A binder for this site on an archaeal DUF2080 family transposase-associated protein faces a mixed surface. Glutamates and an arginine lie among nonpolar side chains and exposed backbone, spread over helix, strand and loop. The chemical problem is to cover the greasy parts without taking water away from polar groups that get no partner in return.

Target sequence: MSKKPSKALRGKRRWIGCEYEDFETRKELEDYLSVIPVKLYDMDNGRCVISVSLGNYEYVKQKLALGQVVSITSSGKIKLVRERLGLAKRVRKR

Starting minibinder, 86 residues: HHLTPRERRYQELQRSIRFAGYHLDNLIEFGRRADTREQRREVRAVARRILRRVQRLIRQSRAFGDLQREAQHIERRIFALLRALQ

Folding the sequences together gives this model.
């Protein structure tokens, strides 16, 4: 694929803390997000954390603004996003 | 959490109202750059979806006057946005 981001941009991640109301299972949310270039990490009671490459960050922000998963914070450090969302101690999942 | 049912309901409504507010803020920012008829139609469609949610929240927050007023404020902002896009 000739559409890969530059090597420098591929190595950098942006973590987005989000809220949602209309998804009950992880599969539902993952299916919804599958049309944009993100990866779902945490999902807990209407809050979630997604990962996006830095090169895709602005595109993803625009798509979220028109959709059902609303960005409320972001950082280069997932730990900070988790703290802002109140997602403590559930870093590892089965 | 050992919240009473009333405290739990307050927190749930407050969170939903804040969610609607964040959603509207993001939509307004996108909408300021909407230059085409199609983009304006998209913004209006999302605004109407937020409006339906907010109107439900206004009804659901009758017992919590501060939350109801906050939701009504968001509703007024949505109507202002829709009027500006005519």
């Amino acid at each position: 694929m000739s559409k890969k981001p530059s090597k420098a941009l591929r190595g950098k991640r942006r973590w987005i803390g989000c809220e949602y109301e209309d998804f009950e299972t992880r599969k539902e949310l993952e299916d919804y997000l599958s049309v944009i270039p993100v990866k779902l990490y945490d999902m807990d009671n209407g809050r979630c954390v997604i990962s996006v490459s830095l090169g895709n960050y602005e595109y993803v922000k625009q798509k979220l603004a028109l959709g059902q998963v609303v960005s409320i914070t972001s950082s280069g450090k997932i730990k900070l996003v988790r703290e802002r969302l109140g997602l403590a101690k559930r870093v590892r999942k089965r | 959490h050992h919240l009473t049912p009333r405290e739990r309901r307050y927190q749930e409504l407050q969170r939903s109202i804040r969610f609607a507010g964040y959603h509207l803020d993001n939509l307004i920012e996108f909408g300021r750059r909407a230059d085409t008829r199609e983009q304006r139609r998209e913004v209006r469609a999302v605004a109407r979806r937020i409006l339906r949610r907010v109107q439900r929240l206004i009804r659901q927050s009758r017992a919590f006057g501060d939350l109801q007023r906050e939701a009504q404020h968001i509703e007024r902002r949505i109507f202002a946005l829709l009027r500006a896009l005519q």

All structures and binding outcomes here come from computation, and none has been measured. At the start, the binder's first helix does most of the touching. Its F19 lies against target E19, Y20, E21 and V70, its Y22 against target I72, and its F30 against target L66. From the second helix, V46 also meets target L66, and R53 pairs with target E21. Each mutant is compared with the parent, meaning the best design so far.

The first mutant, F19→D in helix 1, is predicted to bind far more weakly. The phenylalanine covers target E19, Y20, E21 and V70, whereas the mutant cannot be placed reliably on the target. Aspartate probably both uncovers this patch and brings a negative charge up to its glutamates.

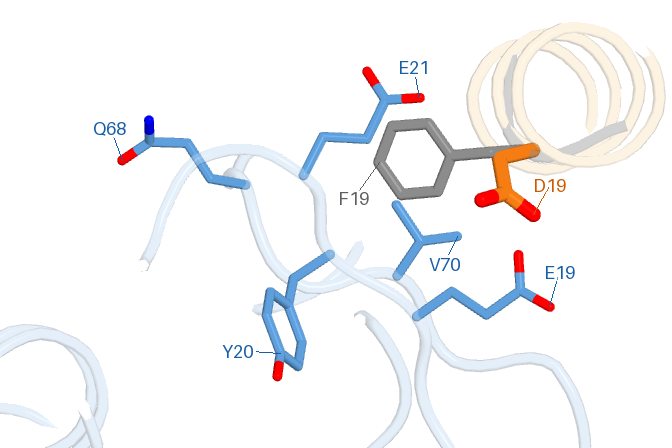
F19→D is laid onto the parent's pose near target E19, Y20, E21 and V70, with the old side chain gray, the new one orange and target residues blue. In every panel, a dashed line is a polar contact in that particular model; the text follows the consensus of the predictions, so the two can differ.

R53→N, in helix 2, leaves predicted affinity about where it was. The salt bridge to target E21 dwindles to a glancing contact, so this ion pair seems to contribute little in the starting design, which remains the parent.

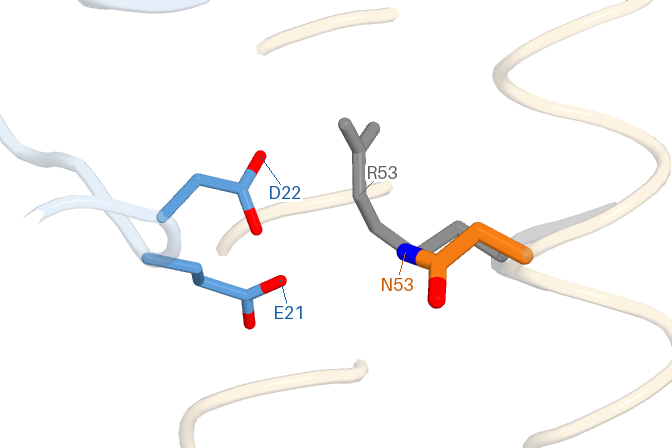
Binder mutation R53→N is shown beside target E21 and D22.

With R15→S in helix 1, predicted affinity falls steeply. The arginine sits close to target R47, and removing a like charge might look helpful, yet the serine mutant has no dependable modelled position. That contact does not explain the loss.

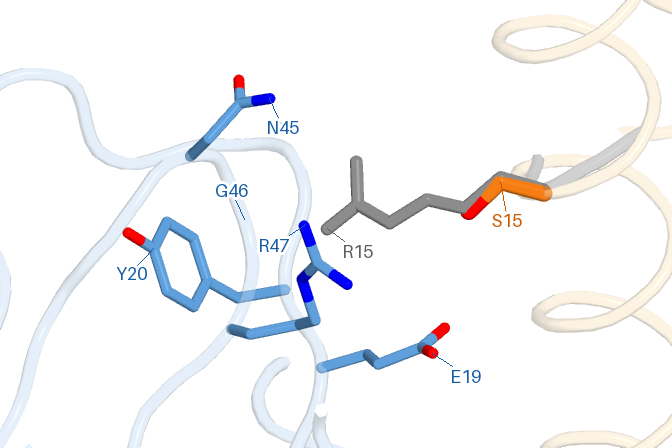
R15→S is overlaid on the parent's pose near target E19, N45 and R47.

F19→Y comes out level in the prediction and is not kept. The ring still rests on target E19 and V70 but no longer on Y20 and E21, while binder R15 gains contact with target E19. In this parent, the extra hydroxyl appears to be tolerated.

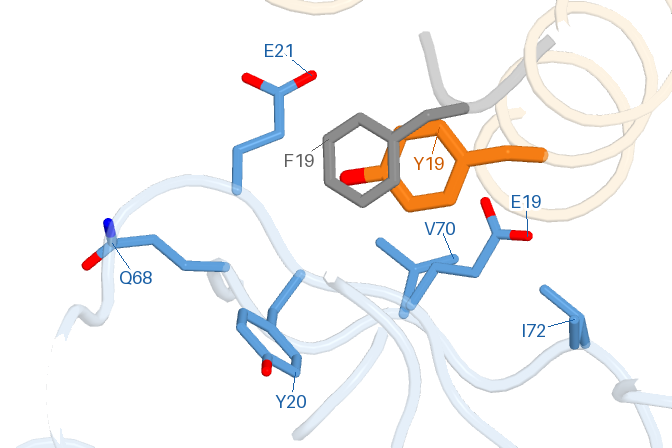
F19→Y is shown among target E19, Y20, E21 and V70.

A20→R, in helix 1, brings a large predicted gain. Alanine makes no lasting contact with the target, but arginine reaches target E21 and forms a salt bridge. Its length and positive charge plausibly suit this acidic loop residue. The mutant becomes the parent.

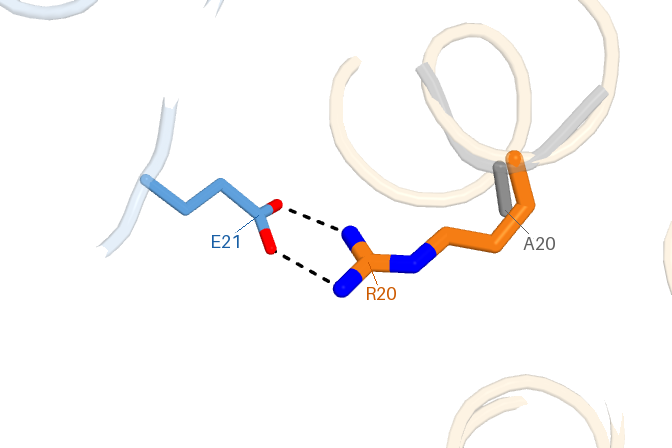
A20→R is shown with target E21.

E29→Q, further along helix 1, comes out behind in the prediction. Both side chains only graze target K61. A weak attraction to the lysine may be lost, but the contacts offer no clear cause.

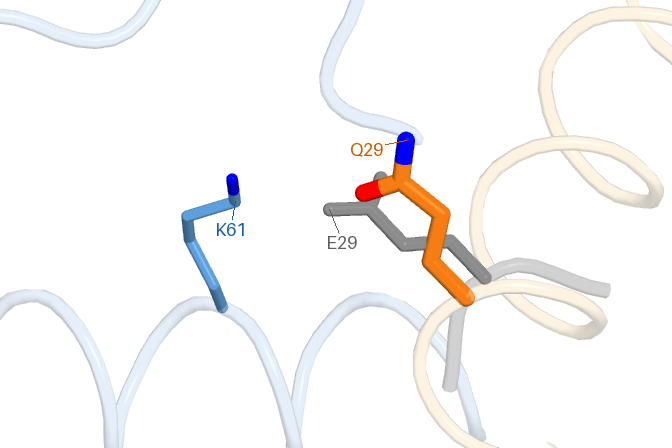
E29→Q appears next to target K61.

F19→Y, now made in the parent carrying R20, is far inferior by the score. Tyrosine keeps contact with target E19, E21 and V70, loses target Y20, and hydrogen-bonds to the backbone of target Q68. Satisfying the hydroxyl may shift the ring in a way this parent accommodates poorly. A mutation that is neutral in one background can be costly in another.

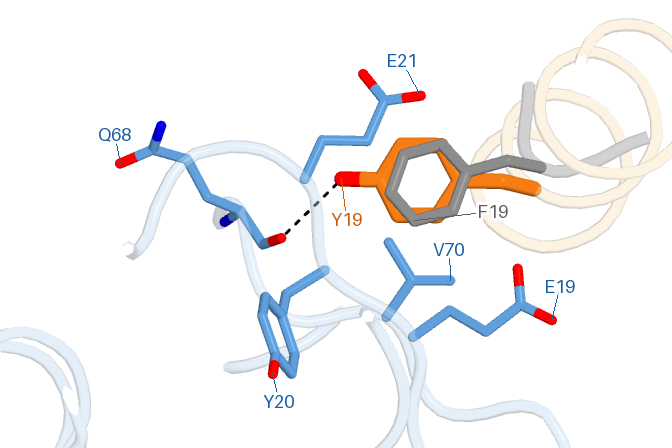
F19→Y is drawn with target E19, Y20, E21, Q68 and V70.

R20→Q produces a large predicted loss. Glutamine still reaches target E21, but with a hydrogen bond in place of the salt bridge. A neutral amide seems a poor substitute for arginine opposite this carboxylate.

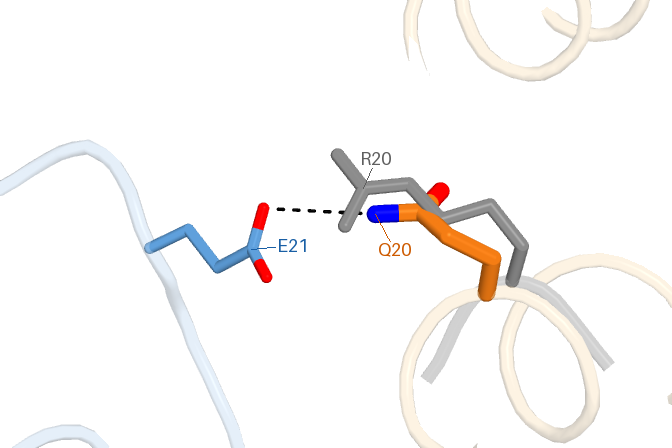
R20→Q is shown opposite target E21.

Predicted affinity drops sharply with H23→F in helix 1. Histidine hydrogen-bonds to the backbone of target G67 while leaning on target V70, and the mutant yields no trustworthy arrangement of the complex. Phenylalanine is larger and lacks ring nitrogens, so it probably crowds a backbone group that it cannot satisfy.

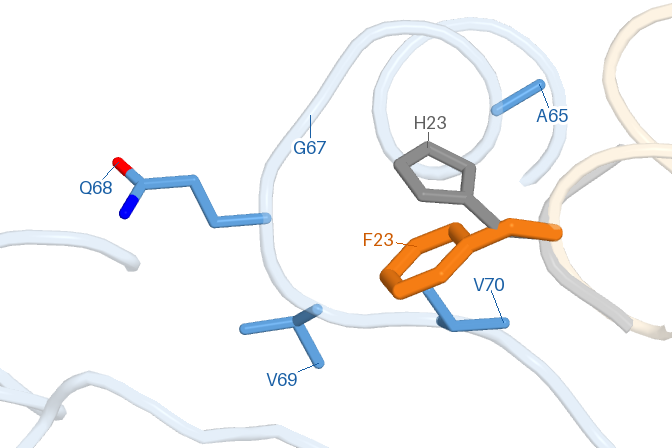
H23→F is superimposed on the parent's pose near target A65, G67 and V70.

The R33→K mutant, altered late in helix 1, is predicted to bind more tightly. Arginine merely brushes target Q62, whereas lysine forms a salt bridge with target E58. The charge is the same, so the gain likely comes from where the side chain puts it. K33 is carried forward with R20.

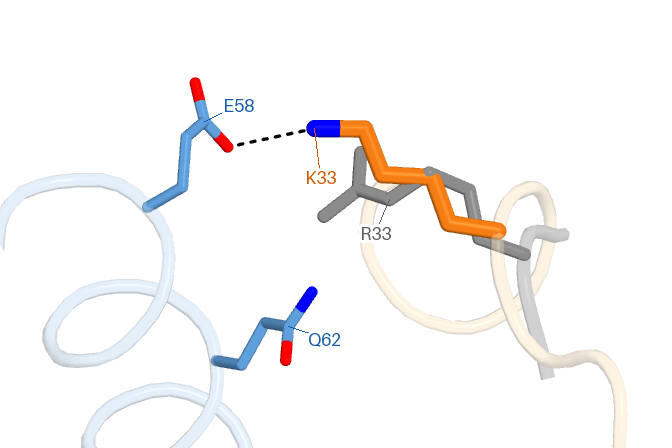
R33→K is shown with target E58 and Q62.

F30→W, in helix 1, comes out far behind in the prediction. Both rings lie against Q62 and L66 on the target's helix. The unchanged partners leave the cause open, though the bigger indole may hold the two helices apart.

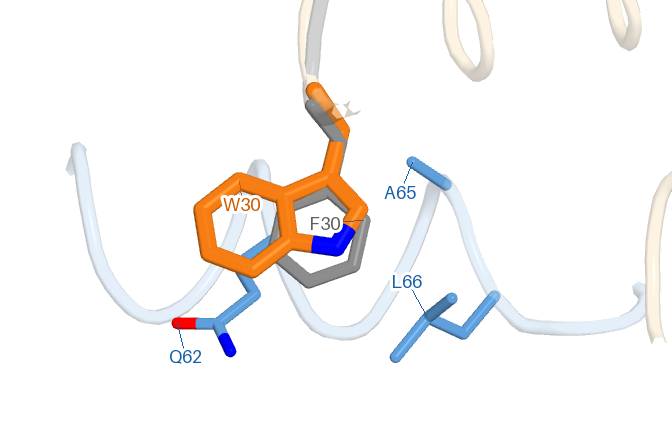
F30→W is drawn beside target Q62, A65 and L66.

F30→V is superior by the score. Valine keeps the contact with target Q62 and gives up that with target L66. Taken with the tryptophan result, this suggests tight space, where a compact side chain lets the rest of the helix settle. V30 joins R20 and K33 in the parent.

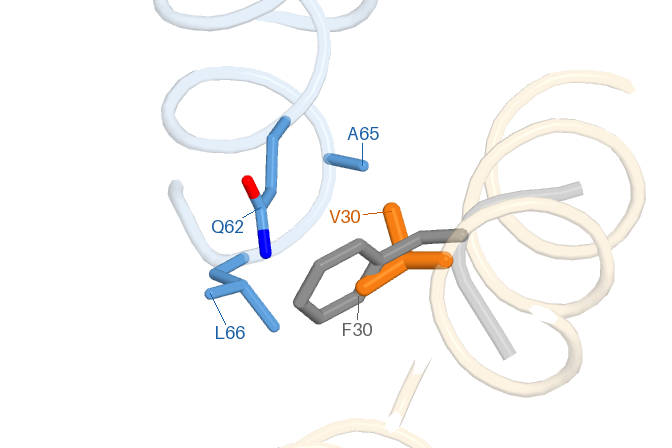
F30→V is drawn beside target Q62, A65 and L66.

R49→M, in helix 2, gives a predicted loss. Arginine has only marginal contact with target L66, and methionine has no persistent partner. Binder R53 gains a salt bridge to target D22, but this evidently does not make up the difference.

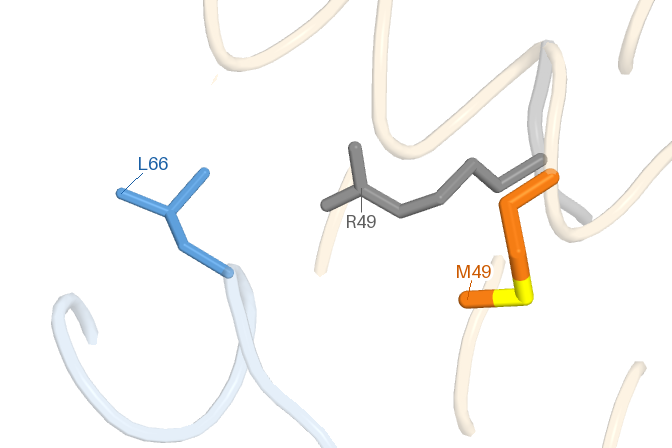
R49→M is shown near target L66.

R20→H makes little difference to predicted affinity, and the parent keeps arginine. Histidine hardly reaches target E21, but binder S16 now hydrogen-bonds to that glutamate and binder R53 pairs with target D22. These contacts may compensate, so the salt bridge from position 20 is apparently not the only way to serve the acidic loop.

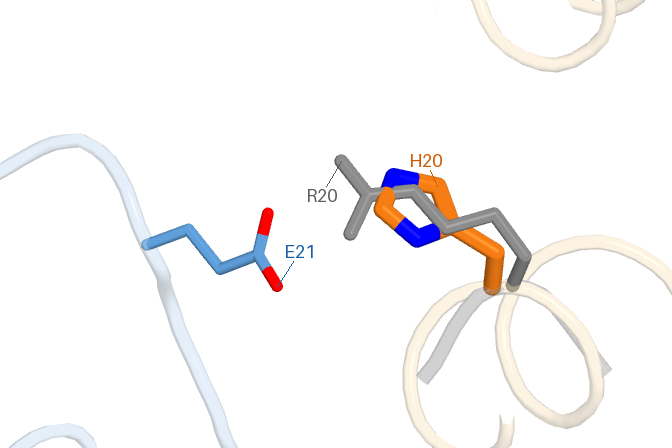
R20→H is shown opposite target E21.

With N26→S in helix 1, the binder is predicted to hold more weakly. Asparagine sits against target A65 and hydrogen-bonds to the backbone of target S71. Serine retains only the A65 contact, probably because it is too short to reach the strand.

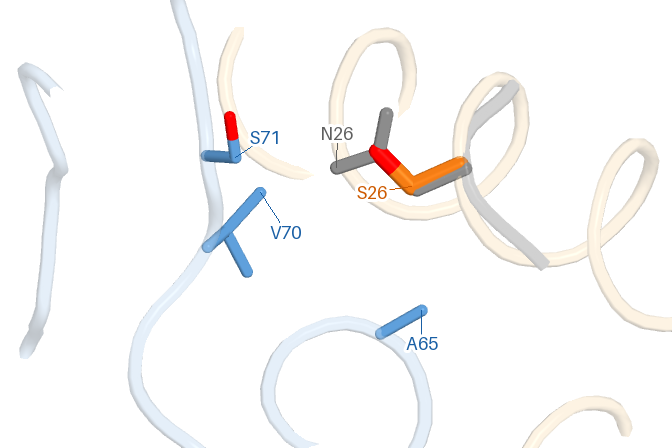
N26→S appears with target A65, V70 and S71.

R49→K ties with the parent in the prediction and is not adopted. The faint contact with target L66 disappears at no apparent cost. Lysine, unlike methionine, preserves the positive charge, which may be what matters here.

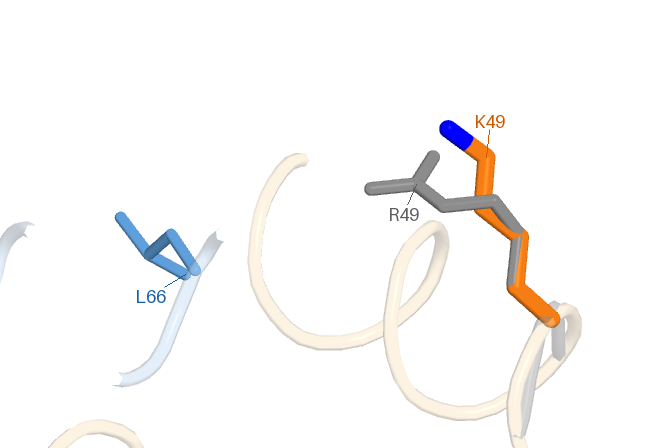
R49→K is shown near target L66.

For R49→L, predicted affinity falls a long way. Like methionine and lysine, leucine makes no sustained target contact, so direct contacts cannot account for their order. The series suggests a preference for a flexible cation, perhaps through longer-range attraction to the target's acidic groups or an effect on the binder's own fold.

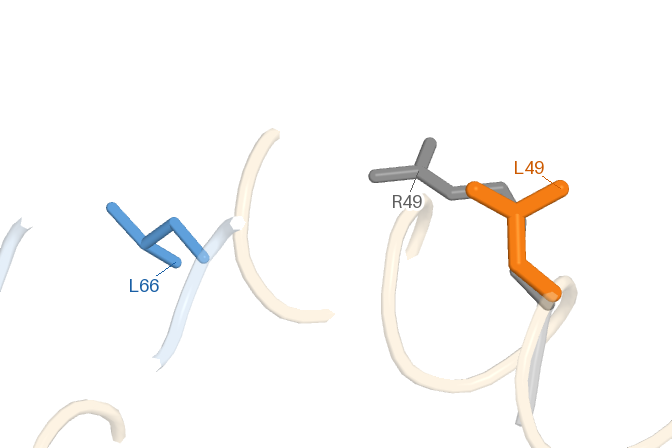
R49→L is shown near target L66.

E29→W is about even by the score and is not retained. In this parent the glutamate has no stable target partner, while tryptophan spreads over target E58, K61 and Q62. Meanwhile binder R53 loses its salt bridge to target E21. The added packing may simply offset the loss of that pair or of the glutamate's charge.

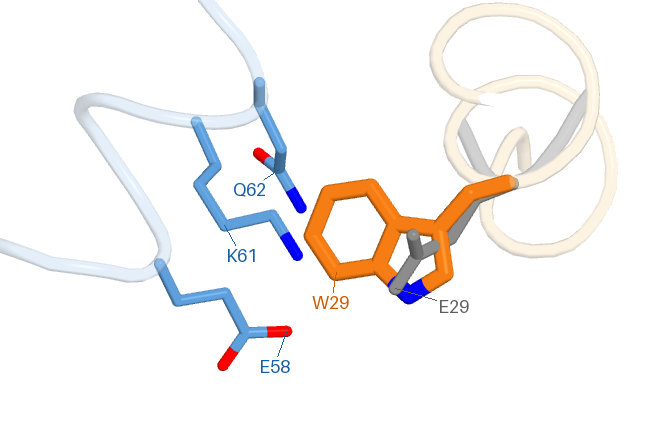
E29→W is drawn with target E58, K61 and Q62.

The best design overall carries A20→R, F30→V and R33→K. It comes out far ahead of the start in the prediction, and its interface is modelled with confidence.

Final sequence: HHLTPRERRYQELQRSIRFRGYHLDNLIEVGRKADTREQRREVRAVARRILRRVQRLIRQSRAFGDLQREAQHIERRIFALLRALQ

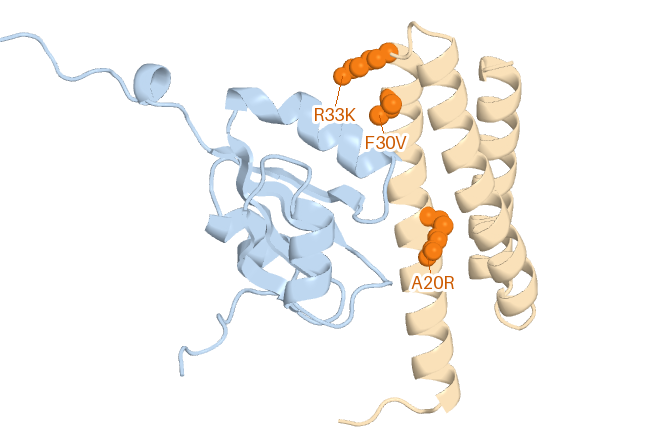
The whole final complex is shown with the target pale blue, the binder pale orange and the side chains that differ from the start as orange spheres.

The predictions favor a binder whose first helix carries the interface, with rings and backbone hydrogen bonds at its center. Phenylalanine at 19 covers target E19, Y20, E21 and V70, and histidine at 23 bonds to the backbone of target A65 and G67. Asparagine at 26 reaches the backbone of target S71, and a compact valine suits position 30, opposite target Q62. Binder Y22 rests on target I72, and binder E42 and V46 on target L66, though no mutant tests them.

Around this center, the predictions favor well-placed positive charge: arginine at 20 facing target E21, with histidine a comparable alternative, lysine at 33 facing target E58, and arginine or lysine at 49. They also favor keeping binder R15, which in the final model hydrogen-bonds to the backbone of target N45 despite the nearby target R47. They disfavor aspartate at 19, tyrosine there once R20 is present, alanine or glutamine at 20, phenylalanine at 23, serine at 15 or 26, glutamine at 29, a bulky ring at 30 and a nonpolar side chain at 49.